User: A lysine juts from a helix of nitrogen regulatory protein P-II from Nitrosopumilales, among small, greasy side chains and two turns from a glutamate. A nanobody is modelled against that helix.

Target: MKKIEAVIQSVREDDVVEALCKMKLGGFSISEGRGCGGSSKDFTNIETVCTVVEDSNVNKVVAAIVEAAHMSTSGDGKIFVSPVENVTDISTKEQGGKYL

Starting nanobody: QVQLQESGGGLVQAGGSLRLSCAASGRTSSIYEMGWFRKAPGKEREFVAAIYLVLGDTYYADSVKGRFAFSRDNAKNTVYLQMNSLKPEDTAVYYCVANGIDGDSPSVREGPDYWGQGTQVTVSS

Backbone model:
Amino acid sequence: MKKIEAVIQSVREDDVVEALCKMKLGGFSISEGRGCGGSSKDFTNIETVCTVVEDSNVNKVVAAIVEAAHMSTSGDGKIFVSPVENVTDISTKEQGGKYL
Amino acid sequence: QVQLQESGGGLVQAGGSLRLSCAASGRTSSIYEMGWFRKAPGKEREFVAAIYLVLGDTYYADSVKGRFAFSRDNAKNTVYLQMNSLKPEDTAVYYCVANGIDGDSPSVREGPDYWGQGTQVTVSS
């Protein structure tokens, strides 16, 4: 399993949400914030989208987010992919990737 | 839609090397995996190699493992297959293949969404 954390510009939220909803993921979360980077000195409105997926889906999910969030600017964002050792469902107390 | 254009095929002596290229055009941001199939005379099409475009993982058919190497140039939407230590049995039409975010297949090996026109590779003894 991998965790996908996508930092995107807020104006792309609806397109990213639509793309992820079509993929029938177990779920994802969105957090709002501000950020800056590169040569820009201005803070911009950003959002962080977080989801955990099976390894076989990582490439497809990241590609879907990139296509939905891309604006050909240096501030479009970044996607971080990290391993997940375990997932526990709070409601059922069950473990494993099928509860995502 | 996505279009795939192969190049780099040709005639080469056994033990030689050849580099195939595949350039993608159209809705290229929607593809996440590219690869190669080949069709030899009298045989079924067979999977050769693939690369996942996000994480960069590669995988190969056993018959080419250790001899073929995949690489890419994401800035040009192009992947390359370096074919070394070529054998006469590598003679085939090589097809570039890809999978996109709208397709249902988990990998190009299990079913590509897009196919190129093919390029002939001939390995003489």
């Amino acid at each position: 399993m991998k965790k996908i954390e996508a930092v995107i510009q807020s104006v792309r939220e609806d397109d990213v949400v639509e793309a992820l909803c079509k993929m029938k993921l177990g779920g994802f979360s969105i957090s709002e914030g501000r950020g800056c980077g590169g040569s820009s000195k201005d803070f911009t409105n950003i959002e962080t989208v977080c989801t955990v997926v099976e390894d076989s889906n990582v490439n497809k999910v990241v590609a879907a987010i990139v296509e939905a969030a891309h604006m050909s600017t240096s501030g479009d964002g970044k996607i971080f992919v990290s391993p997940v050792e375990n997932v526990t469902d709070i409601s059922t107390k069950e473990q494993g990737g099928k509860y995502l | 839609q996505v279009q795939l254009q192969e190049s780099g095929g040709g005639l080469v002596q056994a033990g030689g090397s050849l580099r195939l290229s595949c350039a993608a055009s159209g809705r290229t941001s929607s593809i996440y995996e590219m690869g190669w199939f080949r069709k030899a005379p009298g045989k079924e099409r067979e999977f050769v190699a693939a690369i996942y475009l996000v994480l960069g993982d590669t995988y190969y058919a056993d018959s080419v493992k250790g001899r073929f190497a995949f690489s890419r140039d994401n800035a040009k939407n192009t992947v390359y297959l370096q074919m070394n230590s070529l054998k006469p049995e590598d003679t085939a039409v090589y097809y570039c293949v890809a999978n996109g975010i709208d397709g249902d297949s988990p990998s190009v090996r299990e079913g590509p969404d897009y196919w190129g026109q093919g390029t002939q590779v001939t390995v003489s003894s």

How should I read the outcomes of editing it?

Reply: Every structure, and every gain, loss or tie, is a computed estimate rather than a measurement. Each trial edits the working design, the best nanobody so far. Numbering is sequential along each chain and follows no antibody scheme.

User: Tyr52 in CDR2 rests against the target's Asn59. Is Tyr52Arg an upgrade?

Reply: No, a predicted downgrade. The variant has no reliable placement on the target. Perhaps a flat ring suits this spot better than a flexible positive charge near the target's Lys60.

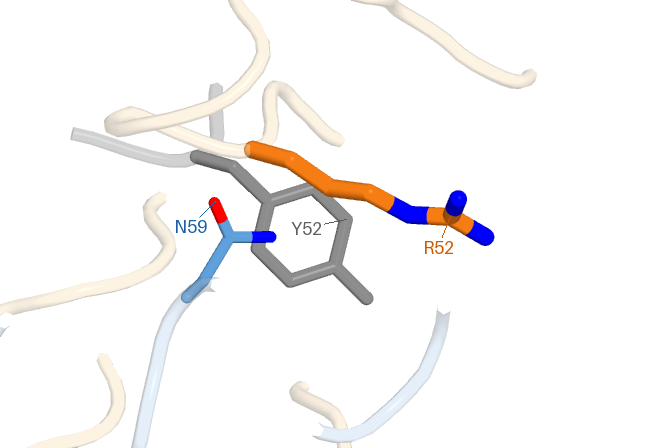
Tyr52Arg beside the target's Asn59, with the old side chain gray, the new one orange and target residues blue. These views use one predicted model apiece and draw its polar contacts as dashes; the text counts only contacts that most of the models share.

User: Val54 in CDR2 touches the target's Asn59 and Val62, with a backbone hydrogen bond to Asn59. Is Val54Tyr an upgrade or a downgrade?

Reply: A predicted upgrade, and it enters the working design. Tyr54 gives up Asn59 and lies across the target's Val62, Ala63 and Val66. The larger ring probably buries more of this hydrophobic patch.

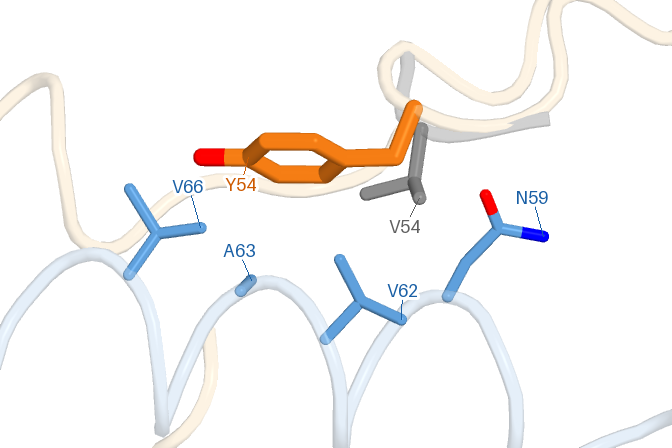
Val54Tyr with the target's Asn59, Val62, Ala63 and Val66.

User: In CDR1, Ser29 hydrogen-bonds to the target's Glu67, Ile31 grazes its Ala63, and Tyr32 leans on its Asn59 and Lys60. Does Ser29Thr/Ile31Ala/Tyr32His/Tyr54Ala make a stronger partner?

Reply: No, a much weaker one in the prediction, with no dependable binding position. Losing both tyrosines plausibly strips away too much surface, though no edit is isolated.

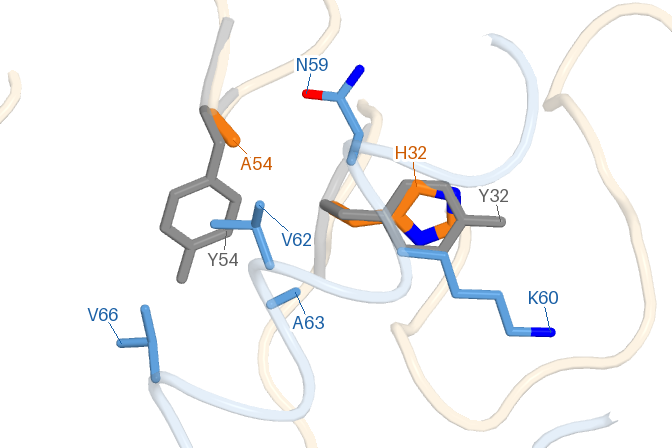
Tyr54Ala and Tyr32His, overlaid on the working design's pose, with the target's Asn59, Lys60, Val62, Ala63 and Val66.

User: Consider Arg27Lys/Ile31Thr/Tyr32Phe/Asp104Glu. Arg27 forms a salt bridge with the target's Glu67, Ile31 and Tyr32 sit as before, and Asp104 in CDR3 has no lasting contact. Does this raise, lower or preserve binding?

Reply: It lowers predicted binding. Phe32 keeps the tyrosine's contacts and adds the target's Ala63, but Thr31 loses touch, Lys27 only brushes Glu67 and Glu104 only brushes Lys60. Ser29 and Leu55 also lose their hydrogen bonds to the target. Polar contacts lost without replacement may be the cost.

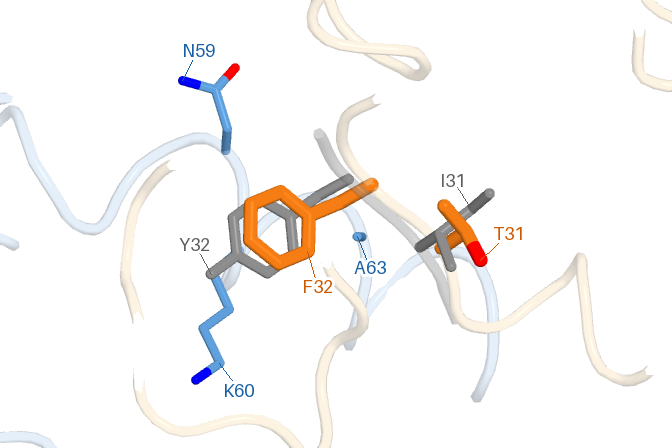
Tyr32Phe and Ile31Thr with the target's Asn59, Lys60 and Ala63.

User: Ile101 in CDR3 covers the target's Ala63 and Ala64, and Tyr32 its Asn59 and Lys60. Would Tyr32Ser/Ile101Arg tighten or loosen the grip?

Reply: Loosen it, the prediction says. Ser32 makes only a backbone hydrogen bond to the target's Asn59, and Arg101 meets Ala63 and Glu67 without a salt bridge. Arg27 and Ser29 release Glu67. Tyr54, Leu55 and Ser105 gain contacts, but these apparently cannot replace the ring and the hydrophobic cover.

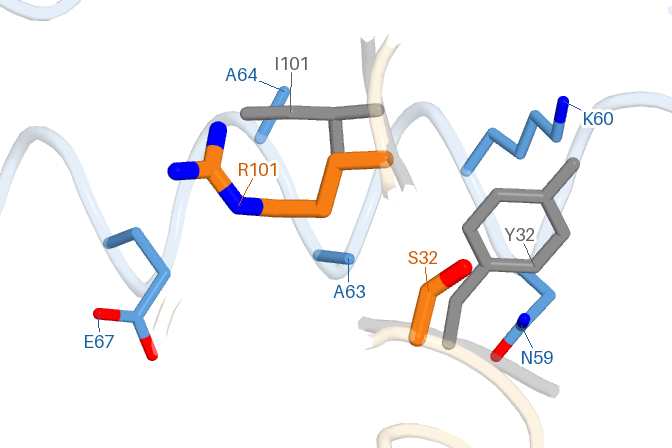
Ile101Arg and Tyr32Ser with the target's Asn59, Lys60, Ala63, Ala64 and Glu67.

User: Glu33 in CDR1 has no stable contact, and Gly100 in CDR3 skims the target's Lys60. Is Glu33Gly/Gly100Ser an upgrade?

Reply: Yes, a predicted upgrade, and both edits are kept. Neither position gains a contact, but Tyr32 now reaches the target's Ala63, and Tyr54 touches and hydrogen-bonds to Glu67, which Arg27 and Ser29 relinquish. The benefit is probably indirect, through how the loops settle.

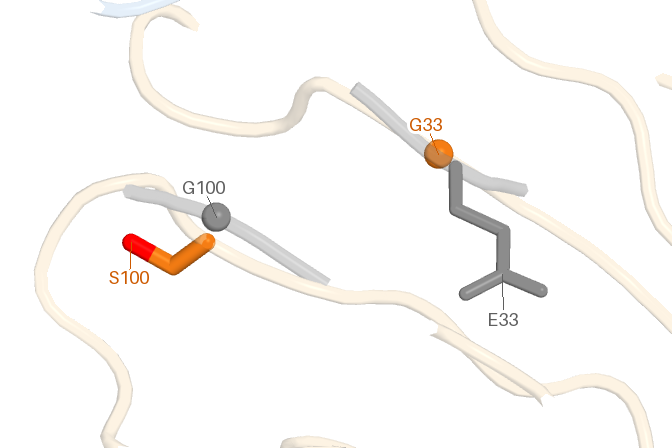
Gly100Ser and Glu33Gly, with no target residue close enough to draw.

User: Tyr32 now spans the target's Asn59, Lys60 and Ala63, and Ile101 its Ala63, Ala64 and Glu67. Ser100 and Ser107 just reach its Lys60 and Ser56, respectively. Is Tyr32Phe/Ser100Arg/Ile101Met/Ser107Gly an upgrade or a downgrade?

Reply: A large predicted downgrade. Met101 keeps the isoleucine's partners, but Phe32 loses the target's Asn59, Arg100 and Gly107 make no lasting contact, and the binder's Glu110 loses its hydrogen bond to Ser56. These modest changes hardly explain the drop; arginine may be too bulky at 100.

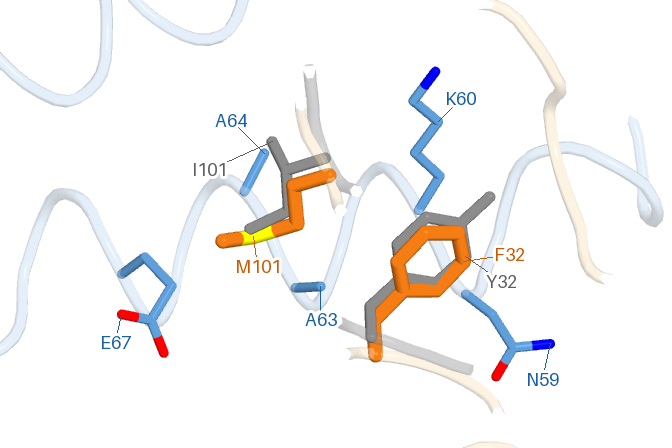
Ile101Met and Tyr32Phe with the target's Asn59, Lys60, Ala63, Ala64 and Glu67.

User: Pro106 in CDR3 sits against the target's Asn57, while Tyr32, Tyr52 and Ile101 line the helix. Does Tyr32Asp/Tyr52Arg/Ile101Thr/Pro106Ile give a stronger partner?

Reply: No, it is predicted to be far weaker, and no trustworthy complex emerges. Tyr52Arg already fares badly alone, and making positions 32 and 101 smaller and more polar probably adds to the damage.

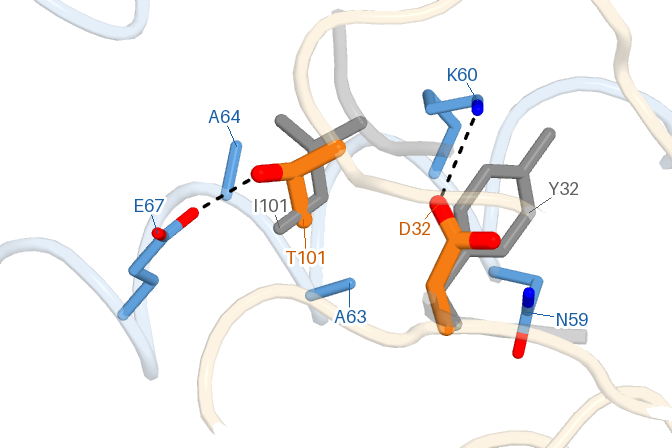
Tyr32Asp and Ile101Thr with the target's Asn59, Lys60, Ala63, Ala64 and Glu67.

User: Consider Ser29Leu/Tyr52Arg/Ile101Phe/Pro106Leu. Ser29 now only grazes the target's Glu67, and the others keep the contacts described. Does binding rise, fall or hold?

Reply: Predicted binding falls. Leu29 meets the target's Glu67 and His70, Arg52 rests on Asn59, Phe101 adds Lys60, and Arg27 regains its salt bridge. However, Leu106 only skims Ser56 and Asn57, Tyr32 leaves Ala63, and Tyr54 trades Glu67 for a backbone bond to Asn59. The tyrosines' seating may matter more than the added contacts.

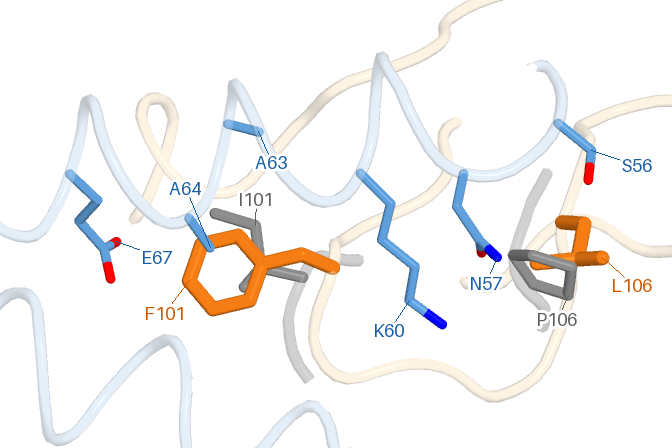
Ile101Phe and Pro106Leu with the target's Ser56, Asn57, Lys60, Ala63, Ala64 and Glu67.

User: In CDR3, Ser105 makes a backbone hydrogen bond to the target's Lys60, and Gly111 has no steady partner. Would Ser105Gly/Gly111Ala tighten or loosen the grip?

Reply: It is expected to loosen it. Neither new residue holds the target. Arg27 and Ser29 reclaim the target's Glu67, while Tyr54 shifts from there to Asn59 and Tyr32 leaves Ala63. A change in CDR3 shape may be unseating the tyrosines.

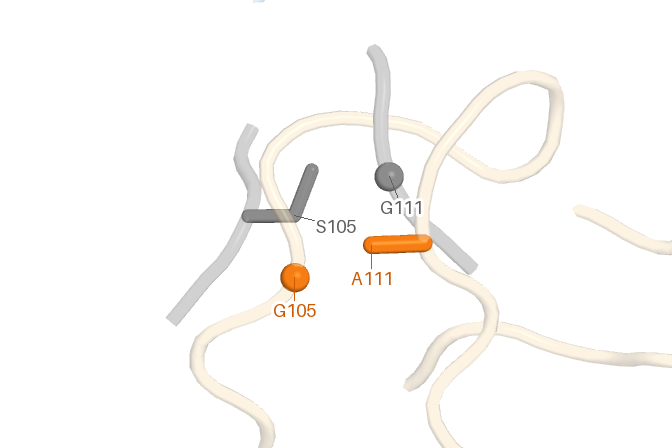
Ser105Gly and Gly111Ala, with no target residue near enough to show.

User: In CDR2, Leu55 nestles against the target's Val62 and Val81, and Asp57 brushes its Asn59. Is Leu55Lys/Asp57Glu an upgrade?

Reply: No, a large predicted downgrade. Lys55 only grazes the target's Val58, Asn59 and Val81, Glu57 behaves like the aspartate, and Tyr54 packs less against Glu67. A charge where leucine meets valines is the likelier culprit.

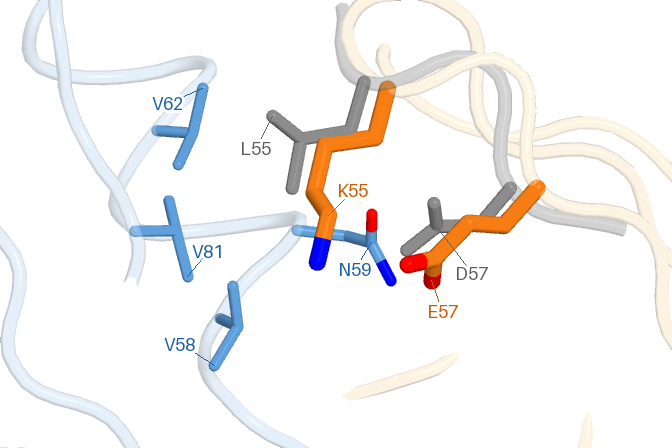
Leu55Lys and Asp57Glu with the target's Val58, Asn59, Val62 and Val81.

User: Ser100 lightly touches the target's Lys60, and Ser105 bonds to it through the backbone. Is Ser100Ile/Ser105Gly an upgrade or a downgrade?

Reply: A steep predicted downgrade, with no convincing placement. The earlier Gly105 variant still docks, so suspicion falls on Ile100, which may crowd the loop.

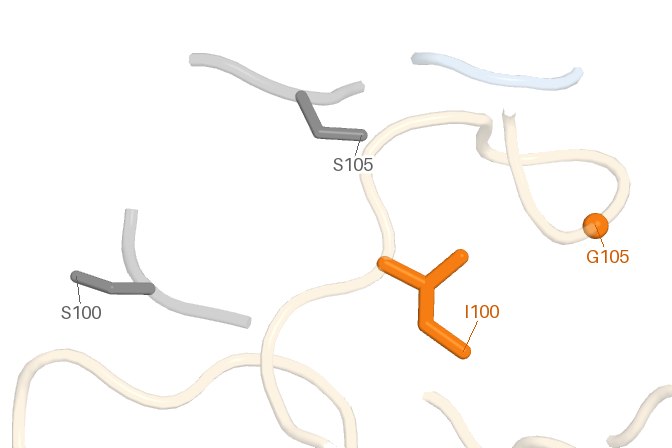
Ser105Gly and Ser100Ile overlaid on the working design's pose, with no target residue close enough to draw.

User: Tyr54 covers the target's Ala63, Val66 and Glu67, hydrogen-bonding to the last. Does Tyr54Arg make a stronger partner?

Reply: No, a far weaker one by prediction. Arg54 still touches the target's Ala63 and Val66 and even forms a salt bridge with Glu67. An exposed ion pair probably cannot repay the loss of a rigid ring on a hydrophobic surface.

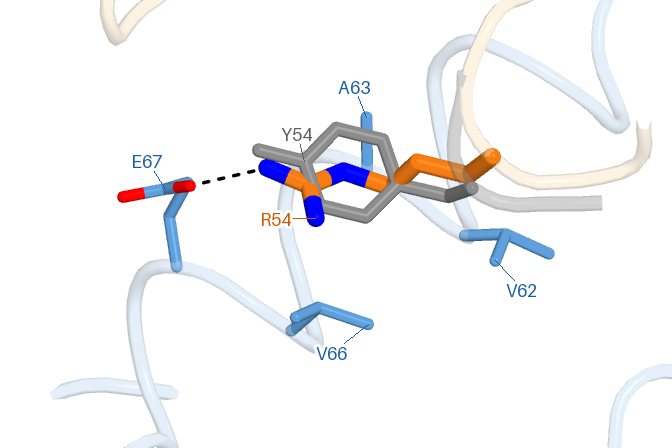
Tyr54Arg with the target's Val62, Ala63, Val66 and Glu67.

User: Consider Tyr54Phe/Leu55Ile, at that same tyrosine and the leucine against the target's Val62 and Val81. Is binding raised, lowered or preserved?

Reply: Sharply lowered, in the prediction. Phe54 keeps the target's Ala63 and Val66 but, with no hydroxyl, loses Glu67. Ile55 meets Asn59 and Val62 and misses Val81. Either the missing hydrogen bond or the altered branching could be responsible.

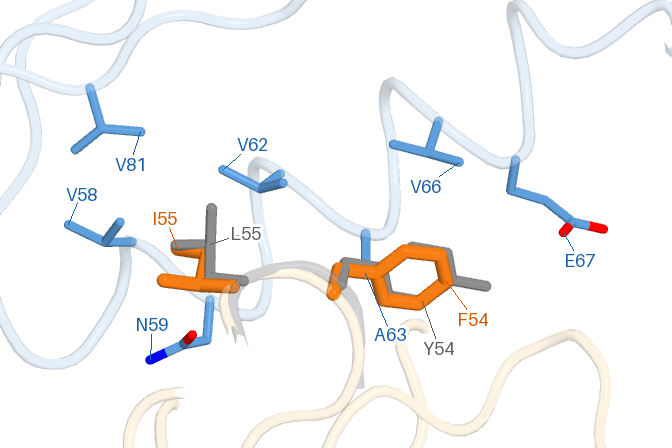
Tyr54Phe and Leu55Ile with the target's Val58, Asn59, Val62, Ala63, Val66, Glu67 and Val81.

User: Ile31 and Met34 in CDR1 have no stable target contact here, Ser105 bonds to the target's Lys60, and Pro106 rests on its Asn57. Would Ile31Thr/Met34Val/Ser105Gly/Pro106Asp tighten or loosen the grip?

Reply: Tighten it, as modelled, so all four edits join the working design. Thr31 and Val34 stay clear of the target, Gly105 keeps the backbone bond, and Asp106 brushes the target's Ser56, Asn57 and Lys60. The binder's Glu110 loses its bond to Ser56. A negative charge near the lysine may help, but the contacts single out no edit.

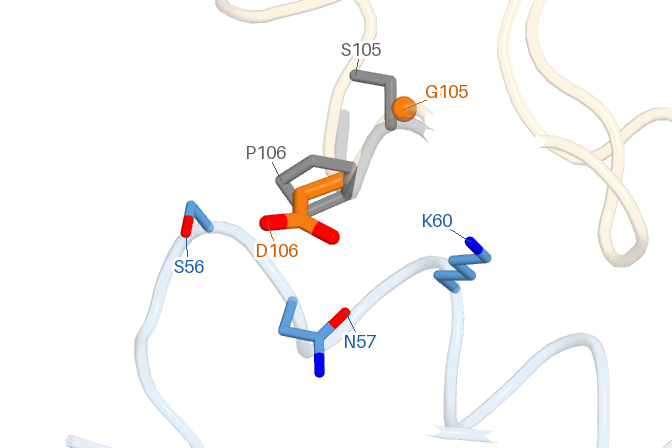
Pro106Asp and Ser105Gly with the target's Ser56, Asn57 and Lys60.

User: Ser29 grazes the target's Glu67, and Asp104 its Lys60. Is Ser29Asn/Asp104Lys an upgrade?

Reply: No, more of a sidegrade in the prediction, so the working design stands. Both new residues keep the same faint contacts. They probably lie too near the rim for even a charge reversal to matter much.

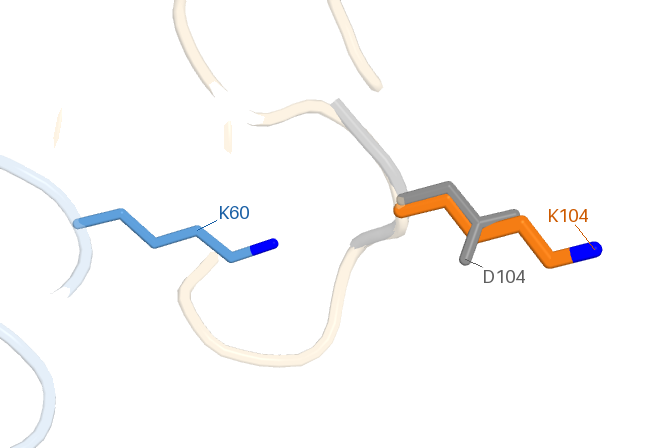
Asp104Lys with the target's Lys60.

User: Which design comes out best, and what does this target want?

Reply: The best carries Ile31Thr/Glu33Gly/Met34Val/Val54Tyr/Gly100Ser/Ser105Gly/Pro106Asp. It is predicted to bind far better than the start, with moderate confidence in the interface.

Final nanobody: QVQLQESGGGLVQAGGSLRLSCAASGRTSSTYGVGWFRKAPGKEREFVAAIYLYLGDTYYADSVKGRFAFSRDNAKNTVYLQMNSLKPEDTAVYYCVANSIDGDGDSVREGPDYWGQGTQVTVSS

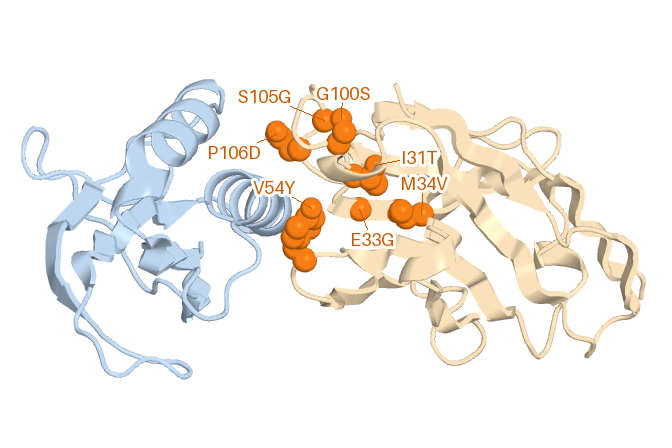
The final complex, with the target pale blue, the binder pale orange and side chains that differ from the start as orange spheres.

The predictions favor hydrophobic cover along the helix, edged with hydrogen bonds. The clearest preference is tyrosine at binder position 54, its ring on the target's Ala63 and Val66 and its hydroxyl at Glu67. The binder's Tyr52 rests on the target's Asn59, and Tyr32 on Asn59, Lys60 and Ala63. Leu55 suits the target's Val62 and Val81, and Ile101 its Ala63, Ala64 and Glu67, although positions 32, 55 and 101 change only alongside other edits. The binder's Gly103 and Gly105 hold the target's Lys60 through backbone hydrogen bonds, while positions 29 and 104 appear more tolerant.

The predictions argue against arginine at 52 or 54 and, less directly, against charge at 55 or 101, bulk at 100 and shrinking the tyrosines. They also discourage pursuing a salt bridge to the target's Glu67 at the expense of Tyr54's hold on the helix.